Q: The target is a phage tail protein, possibly a single domain of it, and the binder is an antibody Fv.

Target: MAFKAKLVVAGKERNILSVDYGMLQETDASGRPSSISRGGKIHITVESTGDTDLFEWMTNSFERKDGSIVFLKRDSEATLKELKFKEAYIVKYQEDFDATGNQPLKETFTLSAKEIELGTGKHVNEWV

Starting design: VH: EVQLVESGGGLVQPGGSLRLSCAASGFGLFFQVIHWVRQAPGKGLEWVASIFVVIDDTSYADSVKGRFTISADTSKNTAYLQMNSLRAEDTAVYYCARDLGMVKGEISTVMAYWGQGTLVTVSS VL: DIQMTQSPSSLSASVGDRVTITCRASQSIDDDLAWYQQKPGKAPKLLIYSASTLQSGVPSRFSGSRSGTDFTLTISSLQPEDFATYYCQQDYSDTLTFGQGTKVEIK

Computed backbone of the complex, before any changes:
């Protein structure tokens, strides 16, 4: 059985091609097994939607956005679970092109969120 | 480097309990699928349980359902298998394994990385 | 549960031989089949996933194919390090199942 993930932010869905949790080396506490607790960062690669929204989010150092990572089974269009994030920054951004094409195929970036929530649970990161 | 290290195996009497640990390094567990697979002496591979850590989505083989519980603690980057009501037929080497990661936008349940295994012996 | 039937249960072969192992699923599993190699005293190692995709670092003499519910692992020219037990595994359903294994021995 395979799982899929989608990024939902600013009214757009993007297919997630890869997602990983980047651990910080600090001594930050974890509040939950499902939360990113150590000031951690989510590393995401999505299929490009052909717009500049993620790049513009990255370059606006004051812009924070709410959104979610939606998980579902490959054969179902119904959401299994949703990892919500609030007041997130993009702190790293990269575009990748097909070796044979001139258009971006995917965008890779890192989110740092003030708050991450799975279902009814919450975890709040401190930014300083 | 991706590494998985199992521990907690040993000798236990029928009806007893044991908790296995799978310590991960070189990657975080949060977005991964973790499996437990066992192999009785001289026998083939038998899947036991899986967890998709981020959503706490678990599944179990019928042979262990109700007796075993898979879990993960992301703060320790460690997965666990709690084994209760142990039986002689649970005697095996227990491996933990991790999924391949996302390939073509899908997280498969293919077991790409394996630990070295830990032996559980259930005997009077 | 989806049953995975491997054949043969064992075989003897010489270095340089072409070896073919088959695995049949009890129902359609699309391409959701993996092949593993296991040597005595060691953990299994992933060889092939998605029926035919070679895992990184695996020699090109290994290949996989599908015809309906029949899956084949082929070793084009057997090497000394290829004497091992091979398992297929479906990852189509929530309940994962392995074939019973095929032991490849020195002739």
């Amino acid at each position: 059985m395979a799982f899929k993930a989608k990024l939902v932010v600013a009214g757009k869905e993007r297919n997630i091609l890869s997602v990983d949790y980047g651990m910080l080396q600090e001594t930050d506490a974890s509040g939950r097994p499902s939360s990113i607790s150590r000031g951690g960062k989510i590393h995401i690669t999505v299929e490009s939607t052909g717009d500049t929204d993620l790049f513009e989010w990255m370059t606006n150092s004051f812009e924070r956005k709410d959104g979610s990572i939606v998980f579902l089974k490959r054969d179902s269009e119904a959401t299994l679970k949703e990892l919500k994030f609030k007041e997130a920054y993009i702190v790293k951004y990269q575009e990748d092109f097909d070796a044979t094409g001139n258009q971006p195929l995917k965008e890779t970036f890192t989110l740092s969120a003030k708050e991450i929530e799975l279902g009814t649970g919450k975890h709040v990161n401190e930014w300083v | 480097e991706v590494q998985l290290v199992e521990s907690g195996g040993g000798l236990v009497q029928p009806g007893g309990s044991l908790r296995l640990s799978c310590a991960a390094s070189g990657f975080g567990l949060f977005f991964q699928v973790i499996h437990w697979v066992r192999q009785a002496p001289g026998k083939g591979l038998e899947w036991v349980a899986s967890i998709f850590v981020v959503i706490d989505d678990t599944s179990y083989a019928d042979s262990v359902k109700g007796r075993f519980t898979i879990s993960a603690d992301t703060s320790k980057n460690t997965a666990y298998l709690q084994m209760n009501s142990l039986r002689a037929e649970d005697t095996a080497v227990y491996y933990c394994a991790r999924d391949l990661g996302m390939v073509k936008g899908e997280i498969s349940t293919v077991m790409a990385y394996w630990g070295q295994g830990t032996l559980v012996t259930v005997s009077s | 549960d989806i049953q995975m039937t491997q054949s043969p249960s064992s075989l003897s072969a010489s270095v340089g031989d072409r070896v073919t192992i088959t695995c049949r699923a009890s129902q359609s599993i699309d391409d959701d089949l993996a092949w593993y190699q296991q040597k005595p005293g060691k953990a299994p190692k992933l060889l092939i996933y998605s029926a035919s995709t070679l895992q990184s670092g695996v020699p090109s003499r290994f290949s996989g194919s599908r015809s309906g519910t029949d899956f084949t692992l082929t070793i084009s020219s057997l090497q000394p390090e290829d004497f091992a037990t091979y398992y297929c595994q479906q990852d189509y359903s929530d309940t994962l199942t392995f074939g019973q294994g095929t032991k490849v021995e020195i002739k």

Where is the site?

A: It spans strands carrying target Phe3, Val19, Asp20, Tyr21, Ile42, Phe71, Lys73 and Leu83, plus loop residues such as Met1 and Arg74. Antibody residues, marked heavy-chain or light-chain, are numbered sequentially along each chain. Every structure and binding effect here is computed, not measured.

Q: What is your best estimate of how light-chain D94E, in CDR-L3, affects binding?

A: It preserves it, by this estimate. Glutamate keeps aspartate's salt bridge with target Lys73, so either length seems to serve. Added packing on target Met1 brings no clear benefit, and the starting design remains the baseline.

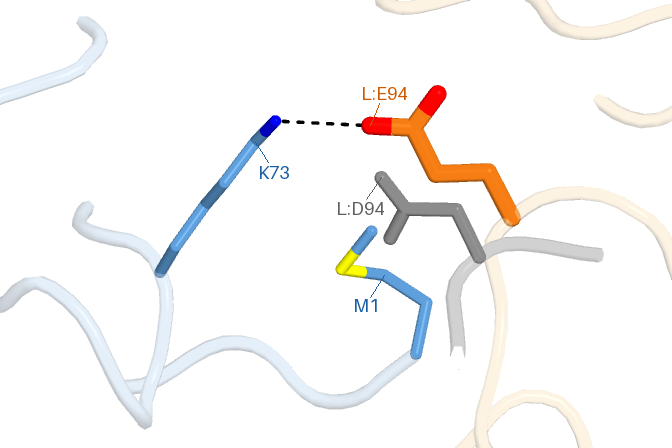
Light-chain D94E near target Met1 and Lys73, with the old side chain gray, the new one orange and target residues blue. Here and below, any dashes link polar atoms that lie close in one sampled model; a bond that most other predictions lack is treated as absent in the text.

Q: Does neighboring light-chain S93T improve recognition of the target?

A: No; predicted recognition is unaffected. Serine only grazes target Met1, while threonine forms a backbone-to-backbone hydrogen bond with it. That is not enough to change the baseline.

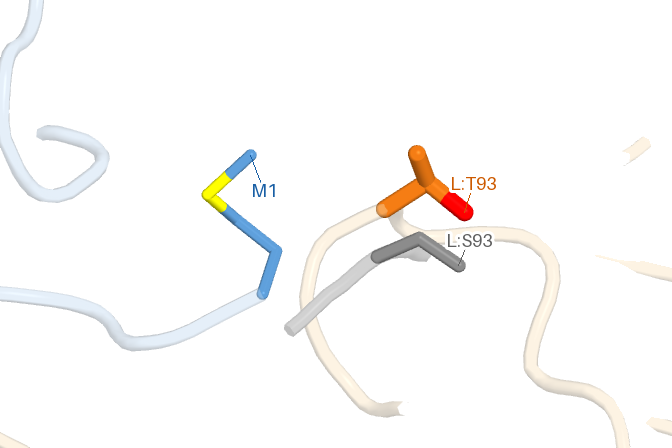
Light-chain S93T beside target Met1.

Q: Were the binder to carry heavy-chain F30N, in CDR-H1, how would it fare?

A: Likely on par with the baseline, which stays. Phenylalanine packs on target Tyr21 and Leu83; the smaller, polar asparagine keeps only Tyr21. This position's contact with Leu83 appears dispensable.

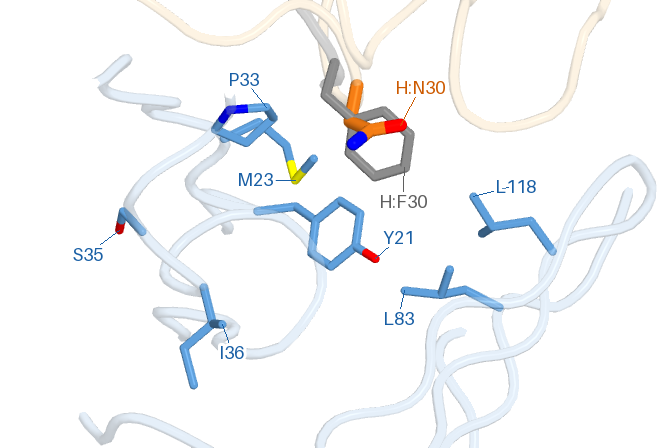
Heavy-chain F30N with nearby target residues including Tyr21 and Leu83.

Q: Can I order heavy-chain I107K, in CDR-H3, without worrying about losing binding?

A: No, binding likely drops, so the edit is left out. Isoleucine's backbone hydrogen-bonds to that of target Phe3, whereas lysine loses the bond and just brushes target Ala2. Heavy-chain Met102 also lets go of target Ile16 and Leu17. A charge may suit this nonpolar spot poorly and unsettle the loop.

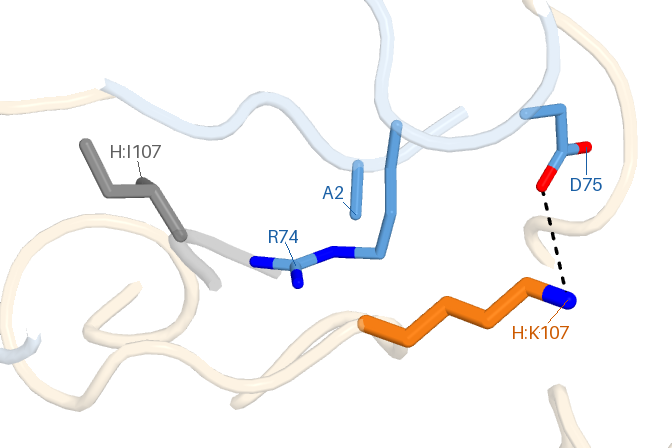
Heavy-chain I107K near target Ala2, Arg74 and Asp75, with the old binder laid onto the new pose.

Q: Is light-chain S93E worth synthesizing if my goal is tighter binding?

A: Probably not; predicted binding is unchanged, and the baseline stands. Glutamate, like serine, hardly reaches target Met1. With threonine also neutral, this side chain seems to matter little.

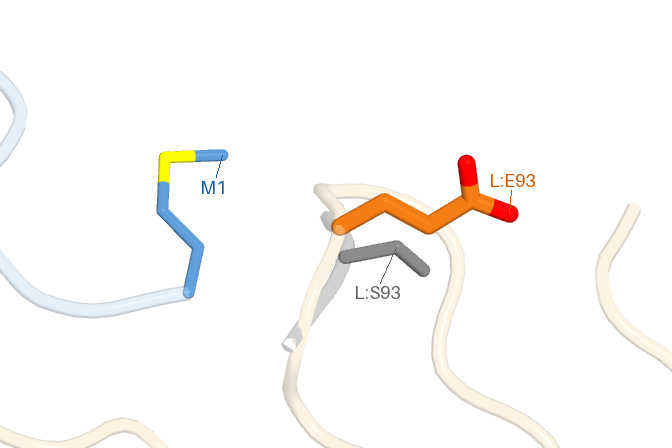
Light-chain S93E beside target Met1.

Q: Does heavy-chain V54L, in CDR-H2, strengthen, weaken or preserve binding?

A: It weakens it greatly, by this estimate, and is set aside. Leucine keeps valine's packing on target Phe71 and also reaches Leu118, but heavy-chain Phe31 loses target Ile42. The longer side chain may crowd a snug hydrophobic patch and displace its neighbor.

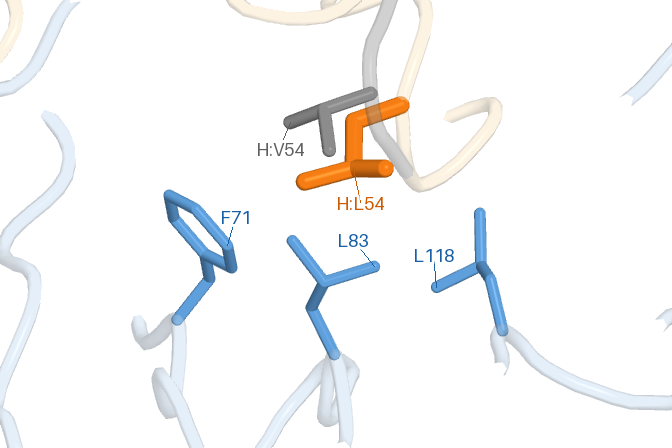
Heavy-chain V54L among target Phe71, Leu83 and Leu118.

Q: Does pairing heavy-chain V54L with Q32E, in CDR-H1, improve recognition?

A: No, predicted recognition worsens sharply, and neither edit is kept. In the baseline, heavy-chain Val54 rests on target Phe71 and heavy-chain Gln32 has no stable contact. The mutant cannot be placed reliably, so its contacts explain nothing. Since V54L alone already fares much worse, glutamate's share is unknown.

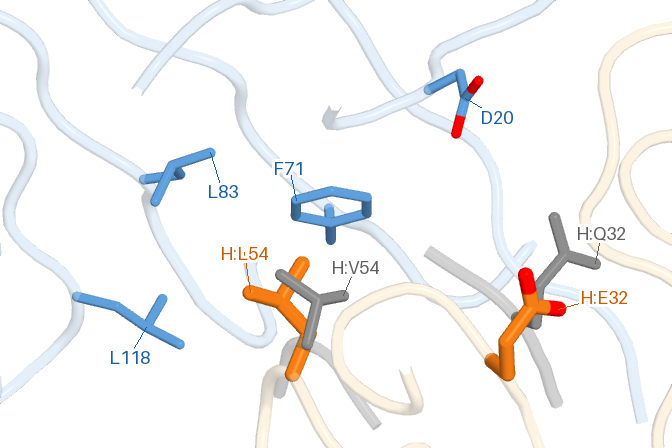
Heavy-chain V54L and Q32E with target Asp20, Phe71, Leu83 and Leu118.

Q: How would a binder carrying heavy-chain T109S, in CDR-H3, fare?

A: Likely better, and it becomes the baseline. Threonine hydrogen-bonds to the backbone of target Met1, which serine scarcely touches here. Meanwhile, heavy-chain Gly105 gains a backbone-to-backbone hydrogen bond with target Leu17. Removing a methyl group may let the loop settle differently, though the contacts leave the cause uncertain.

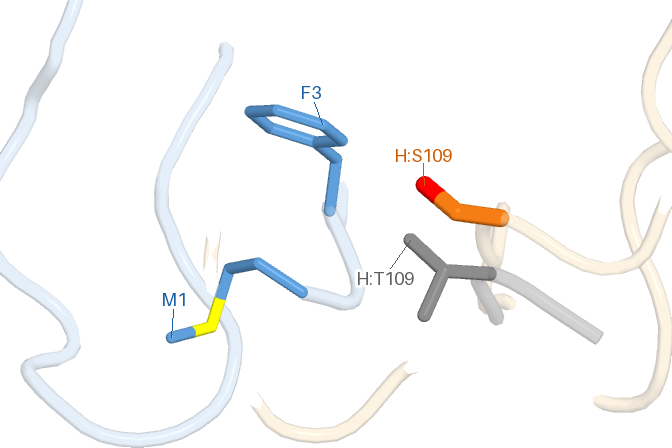
Heavy-chain T109S near target Met1 and Phe3.

Q: Can I order heavy-chain F31A with G105Y, in CDR-H1 and CDR-H3, without losing binding?

A: No, binding likely drops steeply, so neither is adopted. Heavy-chain Phe31 lies against target Val19, Asp20, Tyr21, Ile42, Phe71 and Leu83; alanine retains only Val19. Tyrosine trades glycine's backbone bond with target Leu17 for packing on Asn15, Leu17 and Glu47 and a hydrogen bond to Glu47. Emptying a hydrophobic pocket is a plausible cause, but the edits are not separated.

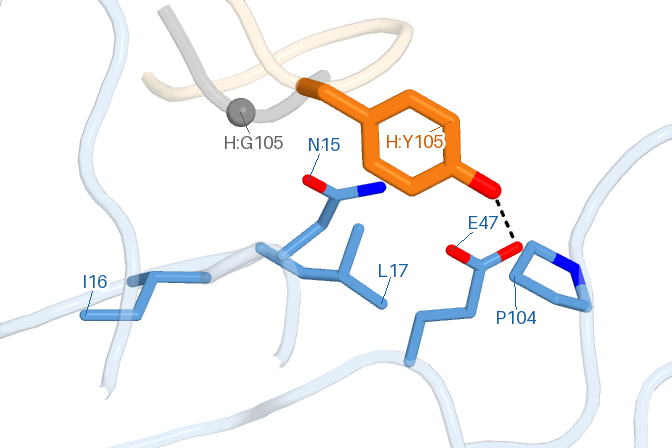
Heavy-chain G105Y near target Asn15, Ile16, Leu17 and Glu47.

Q: Is heavy-chain D57Y, in CDR-H2, together with I107F worth synthesizing for tighter binding?

A: Yes, the prediction improves, and both join T109S in the baseline. Aspartate packs on target Phe3; tyrosine packs on Met1, Phe3 and Lys73 and hydrogen-bonds to Lys73. Phenylalanine keeps isoleucine's backbone bond with target Phe3 while laying its ring against Phe3, Lys4, Ala5, Val19 and Phe71.

Light-chain Asp30 also gains a salt bridge with target Arg74, while heavy-chain Gly105 loses its bond with target Leu17. Covering more nonpolar surface probably helps, though neither edit can be credited alone.

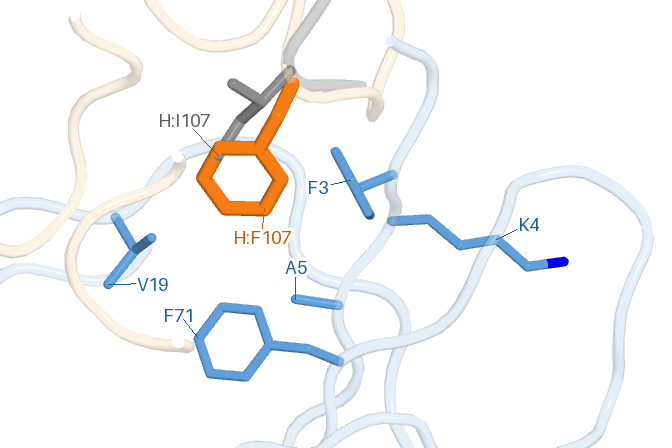
Heavy-chain I107F among target Phe3, Lys4, Ala5, Val19 and Phe71.

Q: What is your best estimate for heavy-chain F31R?

A: It weakens binding severely, by this estimate, so phenylalanine stays. Arginine forms a salt bridge with target Asp20 and a hydrogen bond to the Tyr21 backbone, but abandons Val19, Ile42, Phe71 and Leu83. Polar bonds apparently cannot replace the ring's hydrophobic packing, which also fits the mutant with alanine here.

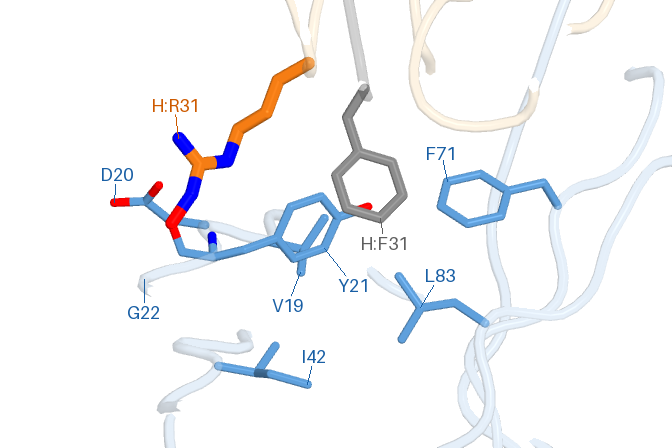
Heavy-chain F31R with target residues including Val19, Asp20, Tyr21, Ile42, Phe71 and Leu83.

Q: Does heavy-chain K104G, in CDR-H3, improve recognition?

A: No; recognition is predicted to stay level, and the baseline is unchanged. Neither lysine nor glycine makes lasting contact with the target. Heavy-chain Phe107 slips off target Lys4 and Ala5, and light-chain Asp30 loses target Arg74, without evident cost.

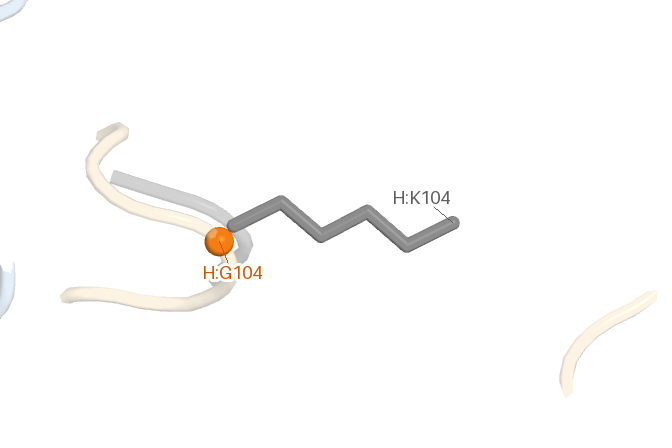
Heavy-chain K104G, with no target residue close enough to be drawn.

Q: Were the current baseline to carry light-chain D94E, how would it fare?

A: Likely on par, so aspartate remains. Glutamate keeps the salt bridge with target Lys73 but drops the Met1 packing that aspartate has in this background. The shared negative charge may count for more than the fit against Met1.

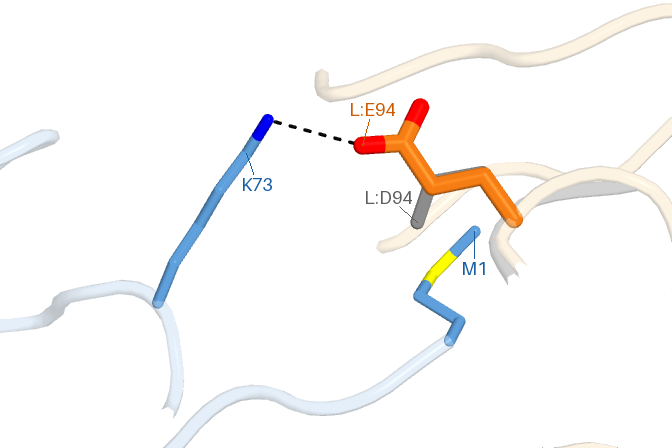
Light-chain D94E near target Met1 and Lys73, with the old binder laid onto the new pose.

Q: Can I order light-chain D32E, in CDR-L1, without worrying about losing binding?

A: Yes, predicted binding holds steady, though the baseline stays as it is. Either acid forms a salt bridge with target Arg74. Light-chain Asp30 loses its own bridge to that arginine, which again looks expendable.

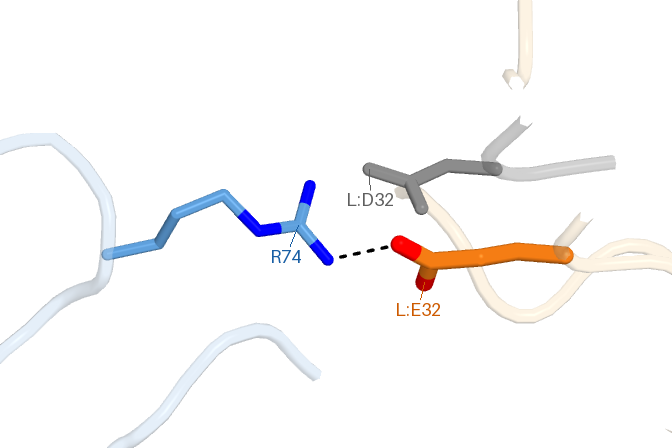
Light-chain D32E beside target Arg74.

Q: Is heavy-chain S50W with F52Y, both in CDR-H2, worth synthesizing?

A: No, it probably binds much worse, and both are discarded. Serine skims target Met1, whereas tryptophan packs on Phe3. Tyrosine keeps phenylalanine's contacts with target Phe3 and Phe71. However, heavy-chain Ile55 loses target Phe3, and heavy-chain Phe107 loses Lys4 and Ala5. Tryptophan's bulk may crowd the patch, or tyrosine's hydroxyl may be poorly accommodated; this mutant cannot distinguish the two.

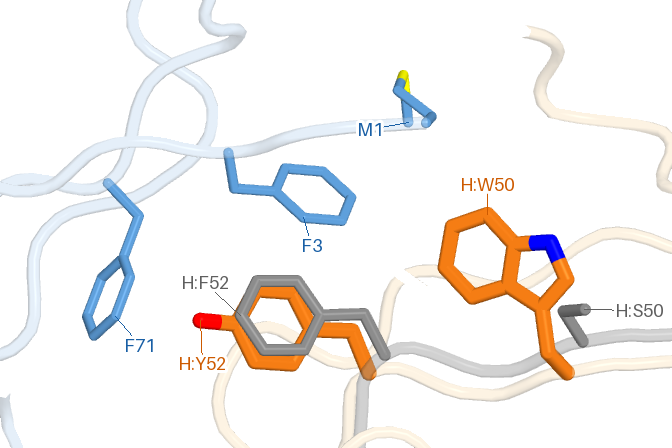
Heavy-chain F52Y and S50W near target Met1, Phe3 and Phe71.

Q: Do heavy-chain G28S and Q32K, both in CDR-H1, together strengthen, weaken or preserve binding?

A: They strengthen it, by this estimate, and both enter the baseline. Serine packs on target Tyr21, where glycine had no consistent contact. Lysine turns glutamine's faint touch on target Asp20 into a salt bridge. Unlike F31R, this pairs a positive charge with Asp20 while leaving the aromatic ring in place. Either edit, or both, could account for the gain.

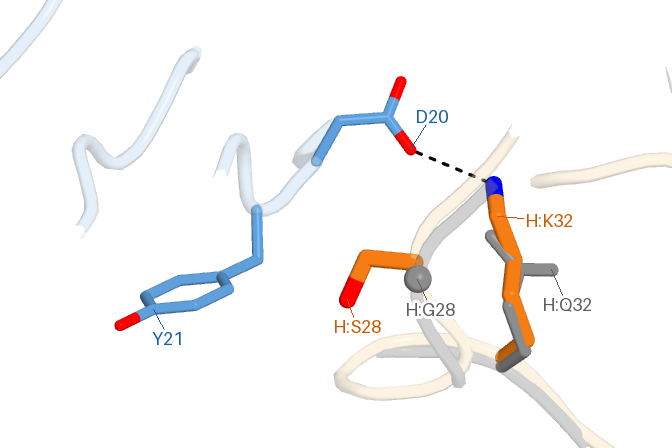
Heavy-chain G28S and Q32K beside target Asp20 and Tyr21.

Q: Which design is best overall?

A: That last mutant, carrying heavy-chain G28S, Q32K, D57Y, I107F and T109S. It is predicted to bind far better than the starting design, with a confidently modelled interface in which heavy-chain Ser109 hydrogen-bonds to the backbone of target Met1.

Final design: VH: EVQLVESGGGLVQPGGSLRLSCAASGFSLFFKVIHWVRQAPGKGLEWVASIFVVIDYTSYADSVKGRFTISADTSKNTAYLQMNSLRAEDTAVYYCARDLGMVKGEFSSVMAYWGQGTLVTVSS VL: DIQMTQSPSSLSASVGDRVTITCRASQSIDDDLAWYQQKPGKAPKLLIYSASTLQSGVPSRFSGSRSGTDFTLTISSLQPEDFATYYCQQDYSDTLTFGQGTKVEIK

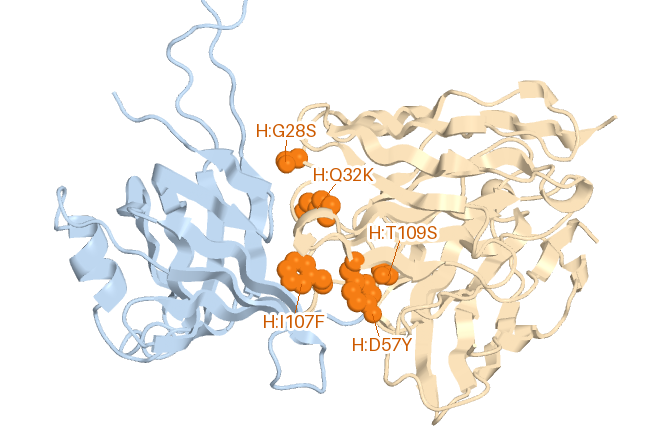
The whole final complex, with the target pale blue, the binder pale orange and side chains that differ from the start as orange spheres.

Q: What does this target want from a binder?

A: The predictions favor close hydrophobic packing around target Phe3, Val19, Ile42, Phe71 and Leu83. On the heavy chain, that means an aromatic ring at Phe31, a compact Val54, and Phe52 alongside the jointly introduced Tyr57 and Phe107, whose backbone bonds to target Phe3. Serine is preferred to threonine at heavy-chain 109.

Around that patch, they favor complementary charges: heavy-chain Lys32 facing target Asp20, introduced with Ser28 against Tyr21, and acids at light-chain 94 and 32 facing target Lys73 and Arg74. Heavy-chain 30 and 104 and light-chain 93 tolerate the changes tried.

They disfavor a positive charge at heavy-chain 31 or 107, leucine at heavy-chain 54, and the heavy-chain pairs F31A with G105Y and S50W with F52Y. New contacts seem to help little when they cost existing packing in the hydrophobic patch.